The target is the aspartate carbamoyltransferase catalytic chain from Burkholderiaceae, possibly just one domain of it.

Target sequence: MTTTKRIVQTQQDFLLAAMATLGMTQTEFAKRLSVADKTLEKWLAPTGGADFTALPDVVWTFVREILAWSEKKG

Starting antibody Fv, numbered sequentially along each chain: VH: EVQLVESGGGLVQPGRSLRLSCAASGFEFKYATLHWVRQVPGKGLEWVSGIKPYDRIIGYVKSVKGRFTISRDNAKNSLYLQMNSLRAEDTALYYCVKAMLTFDGTYYLDSWGQGTLVTVSS VL: DIQMTQSPSTLSASVGDRVTITCRASQSIYDDLAWYQQKPGKAPKFLIYKASKLYRGTPSRFSGSGDGTEFSLTISSLQPDDFATYYCLEAYTEFYTFGQGTKVEIK

The two are predicted to dock like this:
């Protein structure tokens, strides 16, 4: 669901964009997050699908901190 | 290093079609959000269209809606713009552009190709 | 739709000058503002994001400020490499609107 307001994105959009920005494969990103490959797969699964799991708030925050740190190291 | 190389531009008559291509390397193409931005020679920049992973189209600038179609092919690491019913005002240098996500969730246009020139003239 | 207005349109300056360019948004875009540098025949180069954060590789003489509707780009001591056209961009939407550009040229 796209809007004209300040950033409304799905958890899938957020995670994919983070991987693209950080230059990580899915396996590398799962390792960076200290989760199993399968856990990340479930977070990336289509909303409403059988394999979908909602992204915990603590993981949203962790990914934001990883991005912030990557921007500073730059 | 990120590289974006556009091709497919040229001189065409009004009402004709062109297909632009952008070959990408140096990043995980399938995860990236990609855009076309154009610039009339000697003038400013105009966003044309964008596409997210899984072929989710962001949209089109009003003047091209219904005439242009953005697409991607992850197997070929390529972004495309199909331009139909071309008009003189579509004359511009067309850039392929990659977005980056910042920590606060905002997308910025961080990497640009050198562009491919489209000239629409009788 | 968001409009982005830059001023001045053209700015004449000498090497060593402090240069300031402004950008105004037609509505609040918070700090979702980027700056780009473009030289003739080249693609725009990403300089600053989030109004004030330097993209990697941007020389430290560049700085950005502002939030809401008023933004500025400052070059503390203009170098020969800095003569170019500068564009602001709103990133509040994913439909991106650019300013009209400011040409910085040699006095």
């Amino acid at each position: 669901m796209t809007t004209t307001k300040r950033i409304v994105q799905t958890q899938q959009d957020f995670l994919l964009a983070a991987m693209a920005t950080l230059g990580m494969t899915q396996t590398e990103f799962a390792k960076r997050l200290s989760v199993a490959d399968k856990t990340l797969e479930k977070w990336l699964a289509p909303t409403g699908g059988a394999d979908f799991t909602a992204l915990p708030d603590v993981v949203w925050t962790f990914v934001r901190e990883i991005l912030a740190w990557s921007e500073k190291k730059g | 290093e990120v590289q974006l190389v556009e091709s497919g531009g040229g001189l065409v008559q009004p009402g004709r079609s062109l297909r632009l291509s952008c070959a990408a390397s140096g990043f995980e193409f399938k995860y990236a959000t990609l855009h076309w931005v154009r610039q009339v020679p000697g003038k400013g920049l105009e966003w044309v269209s964008g596409i997210k992973p899984y072929d989710r189209i962001i949209g089109y600038v009003k003047s091209v809606k219904g005439r242009f179609t953005i697409s991607r092919d992850n197997a070929k690491n390529s972004l495309y713009l199909q331009m139909n019913s071309l008009r003189a005002e579509d004359t511009a240098l067309y850039y392929c552009v990659k977005a980056m996500l910042t920590f606060d969730g905002t997308y910025y246009l961080d990497s640009w190709g050198q562009g491919t020139l489209v000239t629409v003239s009788s | 739709d968001i409009q982005m207005t830059q001023s001045p349109s053209t700015l004449s300056a000498s090497v060593g000058d402090r240069v300031t360019i402004t950008c105004r948004a037609s509505q609040s875009i918070y700090d979702d503002l980027a700056w780009y540098q473009q030289k003739p025949g080249k693609a725009p180069k990403f300089l600053i994001y989030k109004a004030s954060k330097l993209y990697r590789g941007t020389p430290s003489r560049f700085s950005g400020s502002g939030d809401g509707t008023e933004f500025s780009l400052t070059i503390s001591s203009l170098q020969p490499d800095d003569f170019a056209t500068y564009y602001c961009l709103e990133a509040y939407t994913e439909f991106y609107t650019f300013g009209q550009g400011t040409k910085v040229e040699i006095k």

Nothing here has been assayed: all structures and all effects on binding are a model's predictions.

The first mutant pairs light Y30H with light Y92D and is compared with the starting design, the initial reference. Y30 in CDR-L1 has no steady contact, while Y92 in CDR-L3 rests against the target's K5 and R6. Predicted affinity is about the same, and neither swap is kept. H30 also makes no lasting contact, and D92 only grazes R6, so an acid near this basic loop seems to offer no net advantage over the ring.

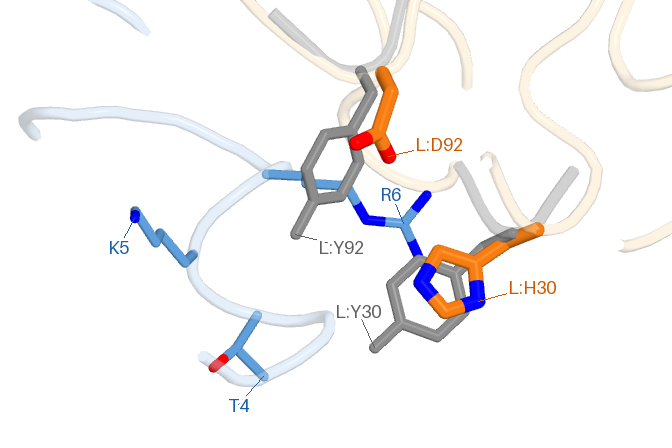
Light Y92D and Y30H near target T4, K5 and R6, with old side chains in gray, new ones in orange and target residues in blue. Dashes in these pictures mark polar contacts in a single prediction; the discussion ignores those that don't recur across predictions.

Heavy L101N, heavy G105L and light Y30R come next. In CDR-H3, L101 sits against target F14, A17, A18 and L67 and hydrogen-bonds through its backbone to T21. G105 brushes target I7 and Q9, and Y30 has no steady partner. This mutant is a far poorer predicted binder and is dropped. The model cannot place it reliably. A polar amide on a hydrophobic patch is a plausible cause, as is crowding where glycine stood, but the swaps cannot be separated.

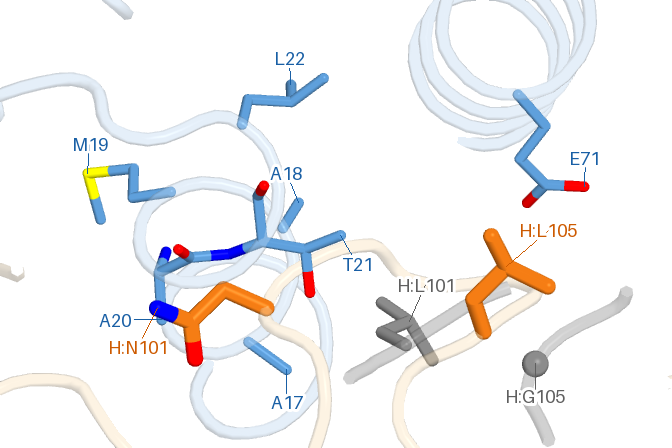
Heavy L101N and G105L, overlaid on the reference pose, with target A17 to L22 and E71.

Another mutant combines heavy E28I, light Y30V and light K50Y. E28 in CDR-H1 touches the target's T25, and neither light residue holds a contact. Predicted affinity is essentially unchanged, so the reference stays. I28 reaches target M24 as well as T25, V30 skims R6, and Y50 finds no partner. A little more nonpolar contact at these edges apparently counts for little.

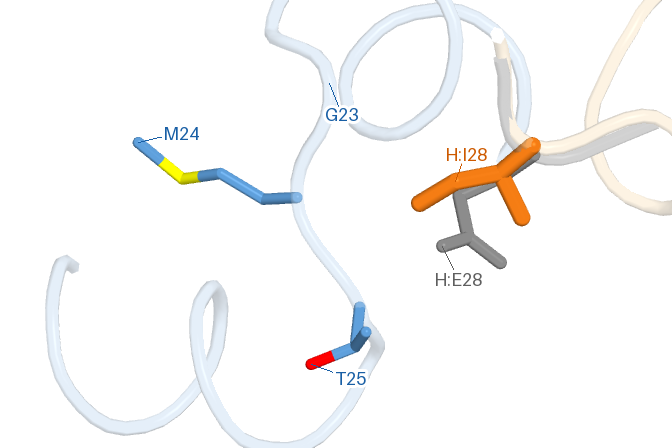
Heavy E28I beside target G23, M24 and T25.

Heavy M100R changes a CDR-H3 methionine that only just reaches the target's T21. Predicted affinity is higher, and this mutant becomes the reference. R100 now lies properly against T21. Arginine's long aliphatic stem can cover a helix surface while its charged tip stays solvated, which may explain the gain.

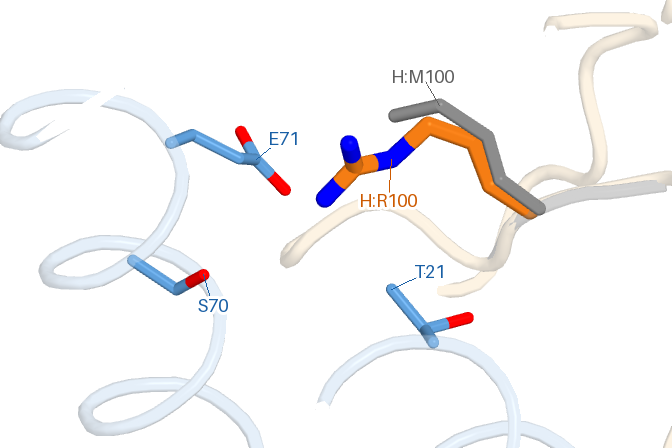
Heavy M100R with target T21, S70 and E71.

Heavy L101K, next door, replaces the leucine that contacts target F14, A17, A18 and L67. The result is a far poorer predicted binder, and the swap is discarded. No dependable pose emerges. Lysine probably has to bring its charge into a nonpolar site with nothing to compensate for the loss of water.

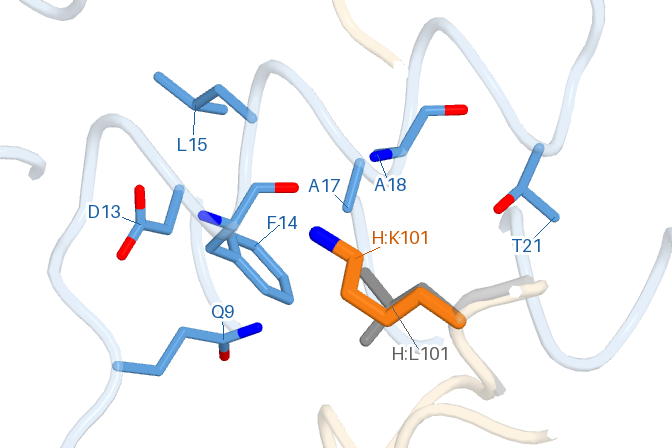
Heavy L101K, overlaid on the reference pose, among target Q9, D13, F14, L15, A17, A18 and T21.

Heavy E28N, P53N and T106Y are tried together. In the current reference, E28 lightly touches target A20, M24 and T25, P53 in CDR-H2 presses on L16, and T106 in CDR-H3 grazes R6. Predicted affinity is much lower, and none is carried forward. The binding mode is uncertain. Losing proline's rigidity and its nonpolar contact with L16 could be responsible, though either other swap could be too.

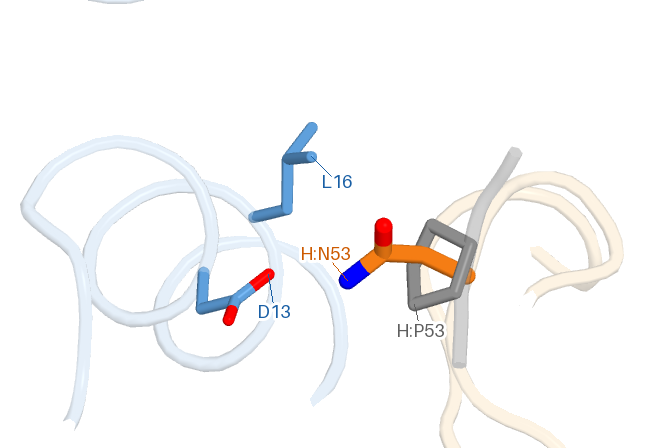
Heavy P53N with target D13 and L16.

Heavy T102R alters a CDR-H3 residue lying against the target's E71. Predicted affinity hardly moves, and threonine is retained. R102 keeps that contact and adds a salt bridge to E71, while heavy E28 settles against target G23 and M24. However, light Y49 stops packing against E71, heavy Y107 loses a hydrogen bond to the target's D13 backbone, and light K50 comes close to the like-charged target R6. The gains and losses may simply cancel.

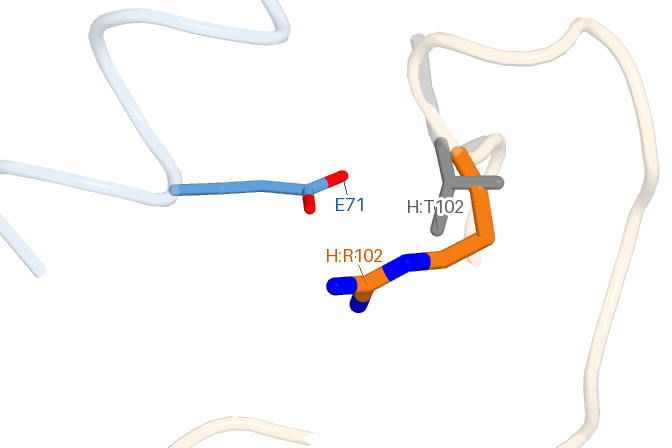
Heavy T102R beside target E71.

Heavy T106L swaps the threonine that grazes target R6. The mutant is neither a better nor a poorer predicted binder, and the reference stands. L106 only brushes R6 and I7. Heavy Y107 and light Y92 gain contacts with target I7, and light Y30 with R6, but heavy T102 and light Y49 no longer pack against E71. Contact seems to shift from one side of the site to the other.

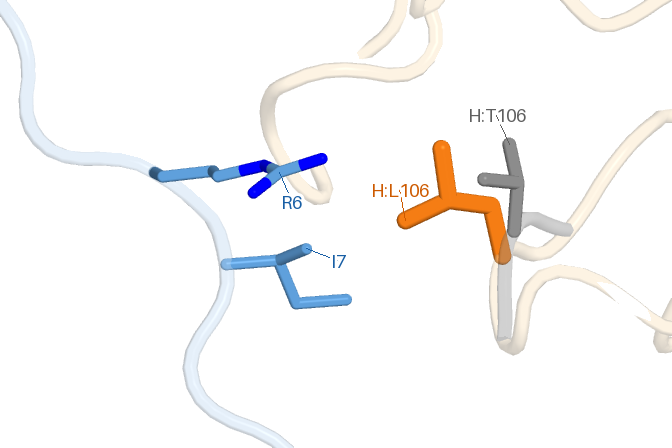
Heavy T106L near target R6 and I7.

Heavy L101Y puts an aromatic ring where leucine meets target F14, A17, A18 and L67. Predicted affinity is far lower, so leucine stays. The model settles on no trustworthy complex. The space between these target helices is probably too small or the wrong shape for a rigid ring with a polar tip.

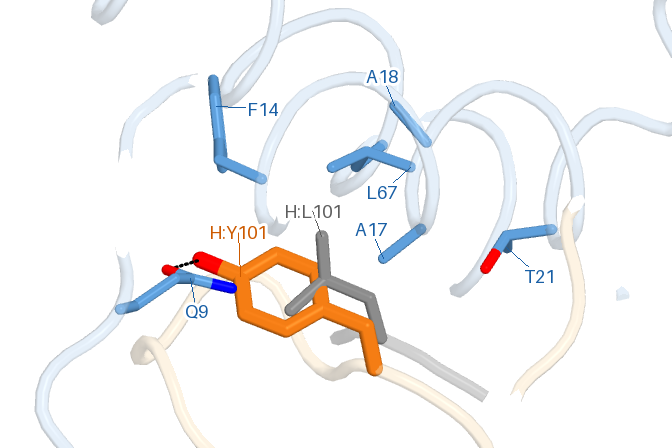
Heavy L101Y with target Q9, F14, A17, A18, T21 and L67.

Heavy L101P replaces the same leucine, whose backbone also bonds to the target's T21. It makes a much poorer predicted binder and is set aside. Again the pose is unresolved. Proline is nonpolar, but it has a short reach, lacks a backbone NH and restricts the loop, any of which could spoil the fit.

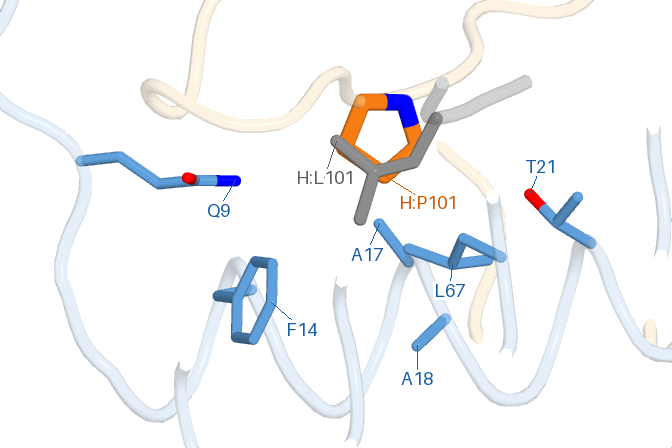
Heavy L101P with target Q9, F14, A17, A18, T21 and L67.

Heavy L101I moves the branch point of the side chain facing target F14, A17, A18 and L67. Predicted affinity is higher, and this mutant is the new reference. I101 keeps F14, A17, L67 and the backbone bond to T21, though not A18. Heavy R100 gains a salt bridge to target E71, while heavy Y107 loses its bond to the D13 backbone. Isoleucine preserves leucine's size and hydrophobicity, and its shape may seat the loop so that R100 reaches the acid.

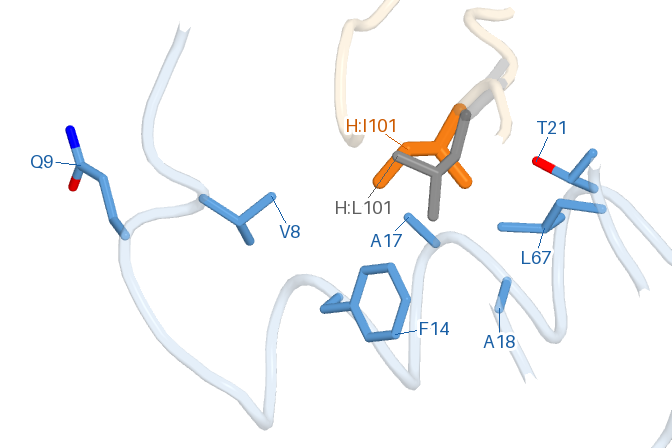
Heavy L101I among target V8, Q9, F14, A17, A18, T21 and L67.

Heavy F103Y adds a hydroxyl to a CDR-H3 ring that lies on target L67, A68 and E71, with a backbone hydrogen bond to E71. Predicted affinity is about level, and the reference keeps phenylalanine. Y103 preserves these contacts and extends to target R64. The helix surface appears to accommodate the hydroxyl without rewarding it.

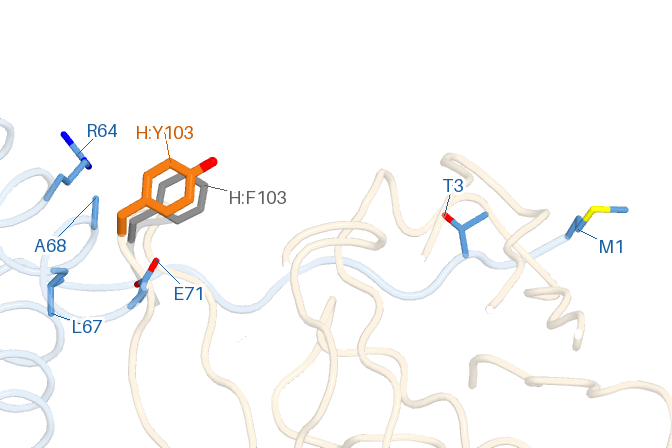
Heavy F103Y with target M1, T3, R64, L67, A68 and E71.

Heavy F103L trades that ring on target L67, A68 and E71 for a branched aliphatic group. This is a far poorer predicted binder and is not kept. Its placement on the target is unreliable. Since phenylalanine and tyrosine both serve, the position likely needs a broad, flat ring, and hydrophobicity alone is not enough.

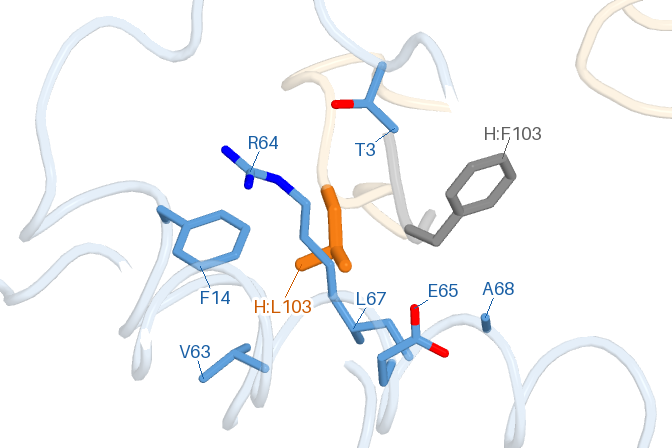
Heavy F103L, overlaid on the reference pose, with target T3, F14, V63, R64, E65, L67 and A68.

Light A91G removes a methyl group from a CDR-L3 residue with no steady target contact. Predicted affinity is lower, and alanine remains. G91 makes no lasting contact either, so the interface does not explain the drop. Glycine may loosen the loop or leave a small gap within the antibody.

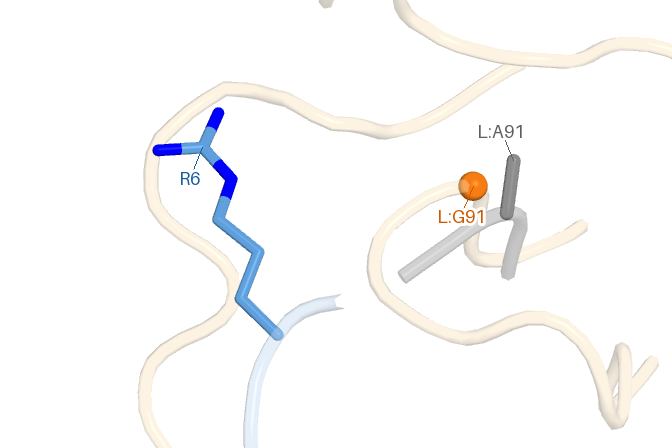
Light A91G shown with target R6.

Heavy Y107Q is paired with light K53R. Y107 in CDR-H3 rests on the target's A17, and K53 in CDR-L2 has no steady partner. Predicted affinity stays much as it was, and neither swap is adopted. Q107 only skims target Q9 and A17, R53 remains unengaged, and the salt bridge from heavy R100 to target E71 disappears. Neither the ring at 107 nor that bridge seems indispensable.

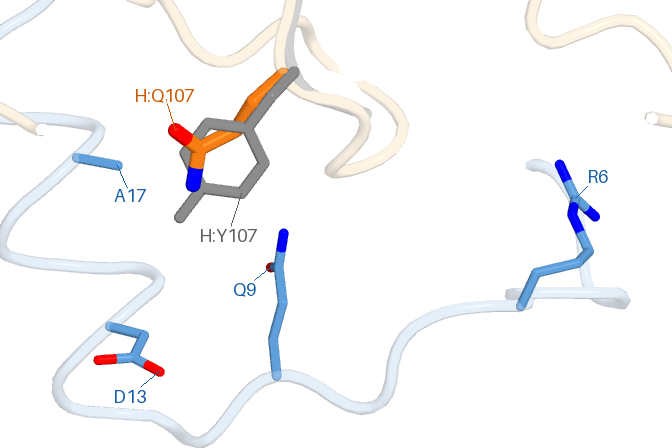
Heavy Y107Q with target R6, Q9, D13 and A17.

Heavy E28Q and A99V are combined with heavy F103Y. E28 touches target T25, A99 in CDR-H3 has no regular contact, and F103 covers L67, A68 and E71. The mutant is a better predicted binder and becomes the reference with all three swaps. Q28 contacts target M24 and T25, V99 grazes T21, and Y103 keeps the old ring's contacts. F103Y alone made no difference, so the gain probably involves the neutral amide at 28, the extra bulk at 99, or the combination.

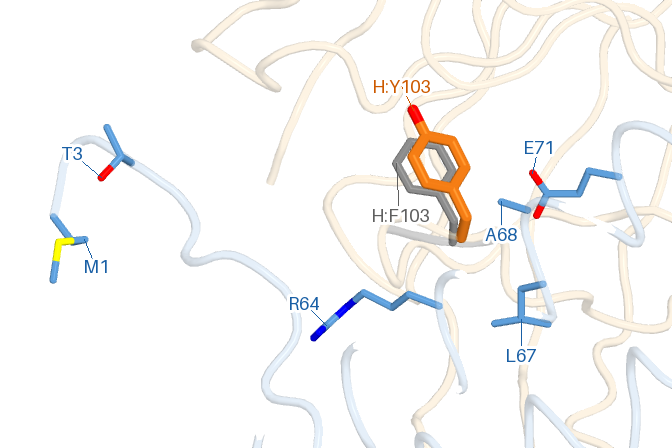
Heavy F103Y with target M1, T3, R64, L67, A68 and E71.

Heavy Y107L is tried with light T93S. In this reference, Y107 lies against target I7, Q9 and A17 and hydrogen-bonds to Q9, while T93 in CDR-L3 brushes T4, K5 and I7. Predicted affinity is higher, and both swaps are kept. L107 contacts only Q9, and S93 skims T4 and I7. Heavy Y103 gains contact with target R64 and light Y30 with R6, while heavy G105 loses a backbone bond to Q9. Smaller side chains may let the neighboring loops settle, but the contacts give no clear explanation, and neither swap can be credited alone.

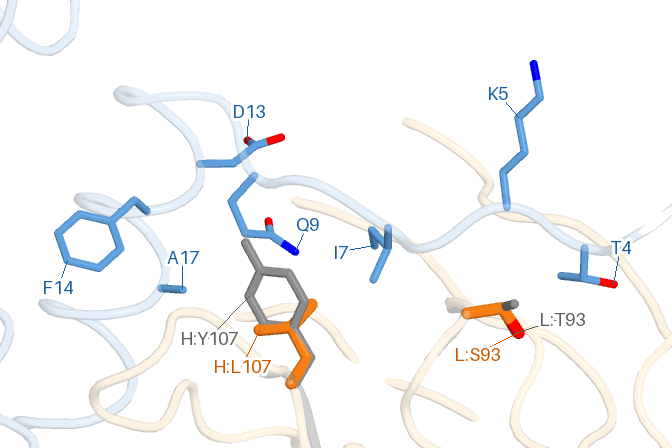
Heavy Y107L and light T93S with target T4, K5, I7, Q9, D13, F14 and A17.

This last reference is the best design overall. It carries heavy E28Q, A99V, M100R, L101I, F103Y and Y107L plus light T93S, and is a far better predicted binder than the start, with a confidently modelled interface.

Final sequences: VH: EVQLVESGGGLVQPGRSLRLSCAASGFQFKYATLHWVRQVPGKGLEWVSGIKPYDRIIGYVKSVKGRFTISRDNAKNSLYLQMNSLRAEDTALYYCVKVRITYDGTLYLDSWGQGTLVTVSS VL: DIQMTQSPSTLSASVGDRVTITCRASQSIYDDLAWYQQKPGKAPKFLIYKASKLYRGTPSRFSGSGDGTEFSLTISSLQPDDFATYYCLEAYSEFYTFGQGTKVEIK

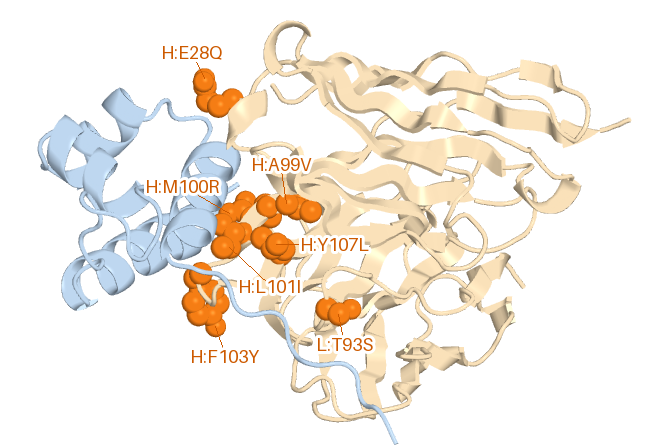
The final complex, with the target in pale blue, the antibody in pale orange and side chains that differ from the start as orange spheres.

The predictions favor a binder anchored by CDR-H3 on the target's helices. Heavy 101 needs a medium-sized branched hydrophobe for target F14, A17, A18 and L67, with isoleucine ahead of leucine, and a backbone able to bond to T21. Heavy 103 needs phenylalanine or tyrosine across L67, A68 and E71. Arginine is favored at heavy 100, where in the final model it covers target T21 and bonds to S70 and E71. Heavy 107 need not be aromatic.

Around this core, heavy Y31 and P53 cover target L16, heavy K52 and R56 pair with D13, and heavy Q28 meets M24 and T25. Light D32 pairs with target R6, light Y92 lies along K5 to I7, and light Y49 and R56 hold the stretch from S70 to G74. None of these was swapped alone, so their individual worth is less certain.

The predictions argue against lysine, tyrosine or proline at heavy 101, leucine at heavy 103 and glycine at light 91, and they suggest caution with asparagine at heavy 101 or 53. An extra salt bridge or edge contact offers little predicted benefit when it comes at the expense of contacts already in place.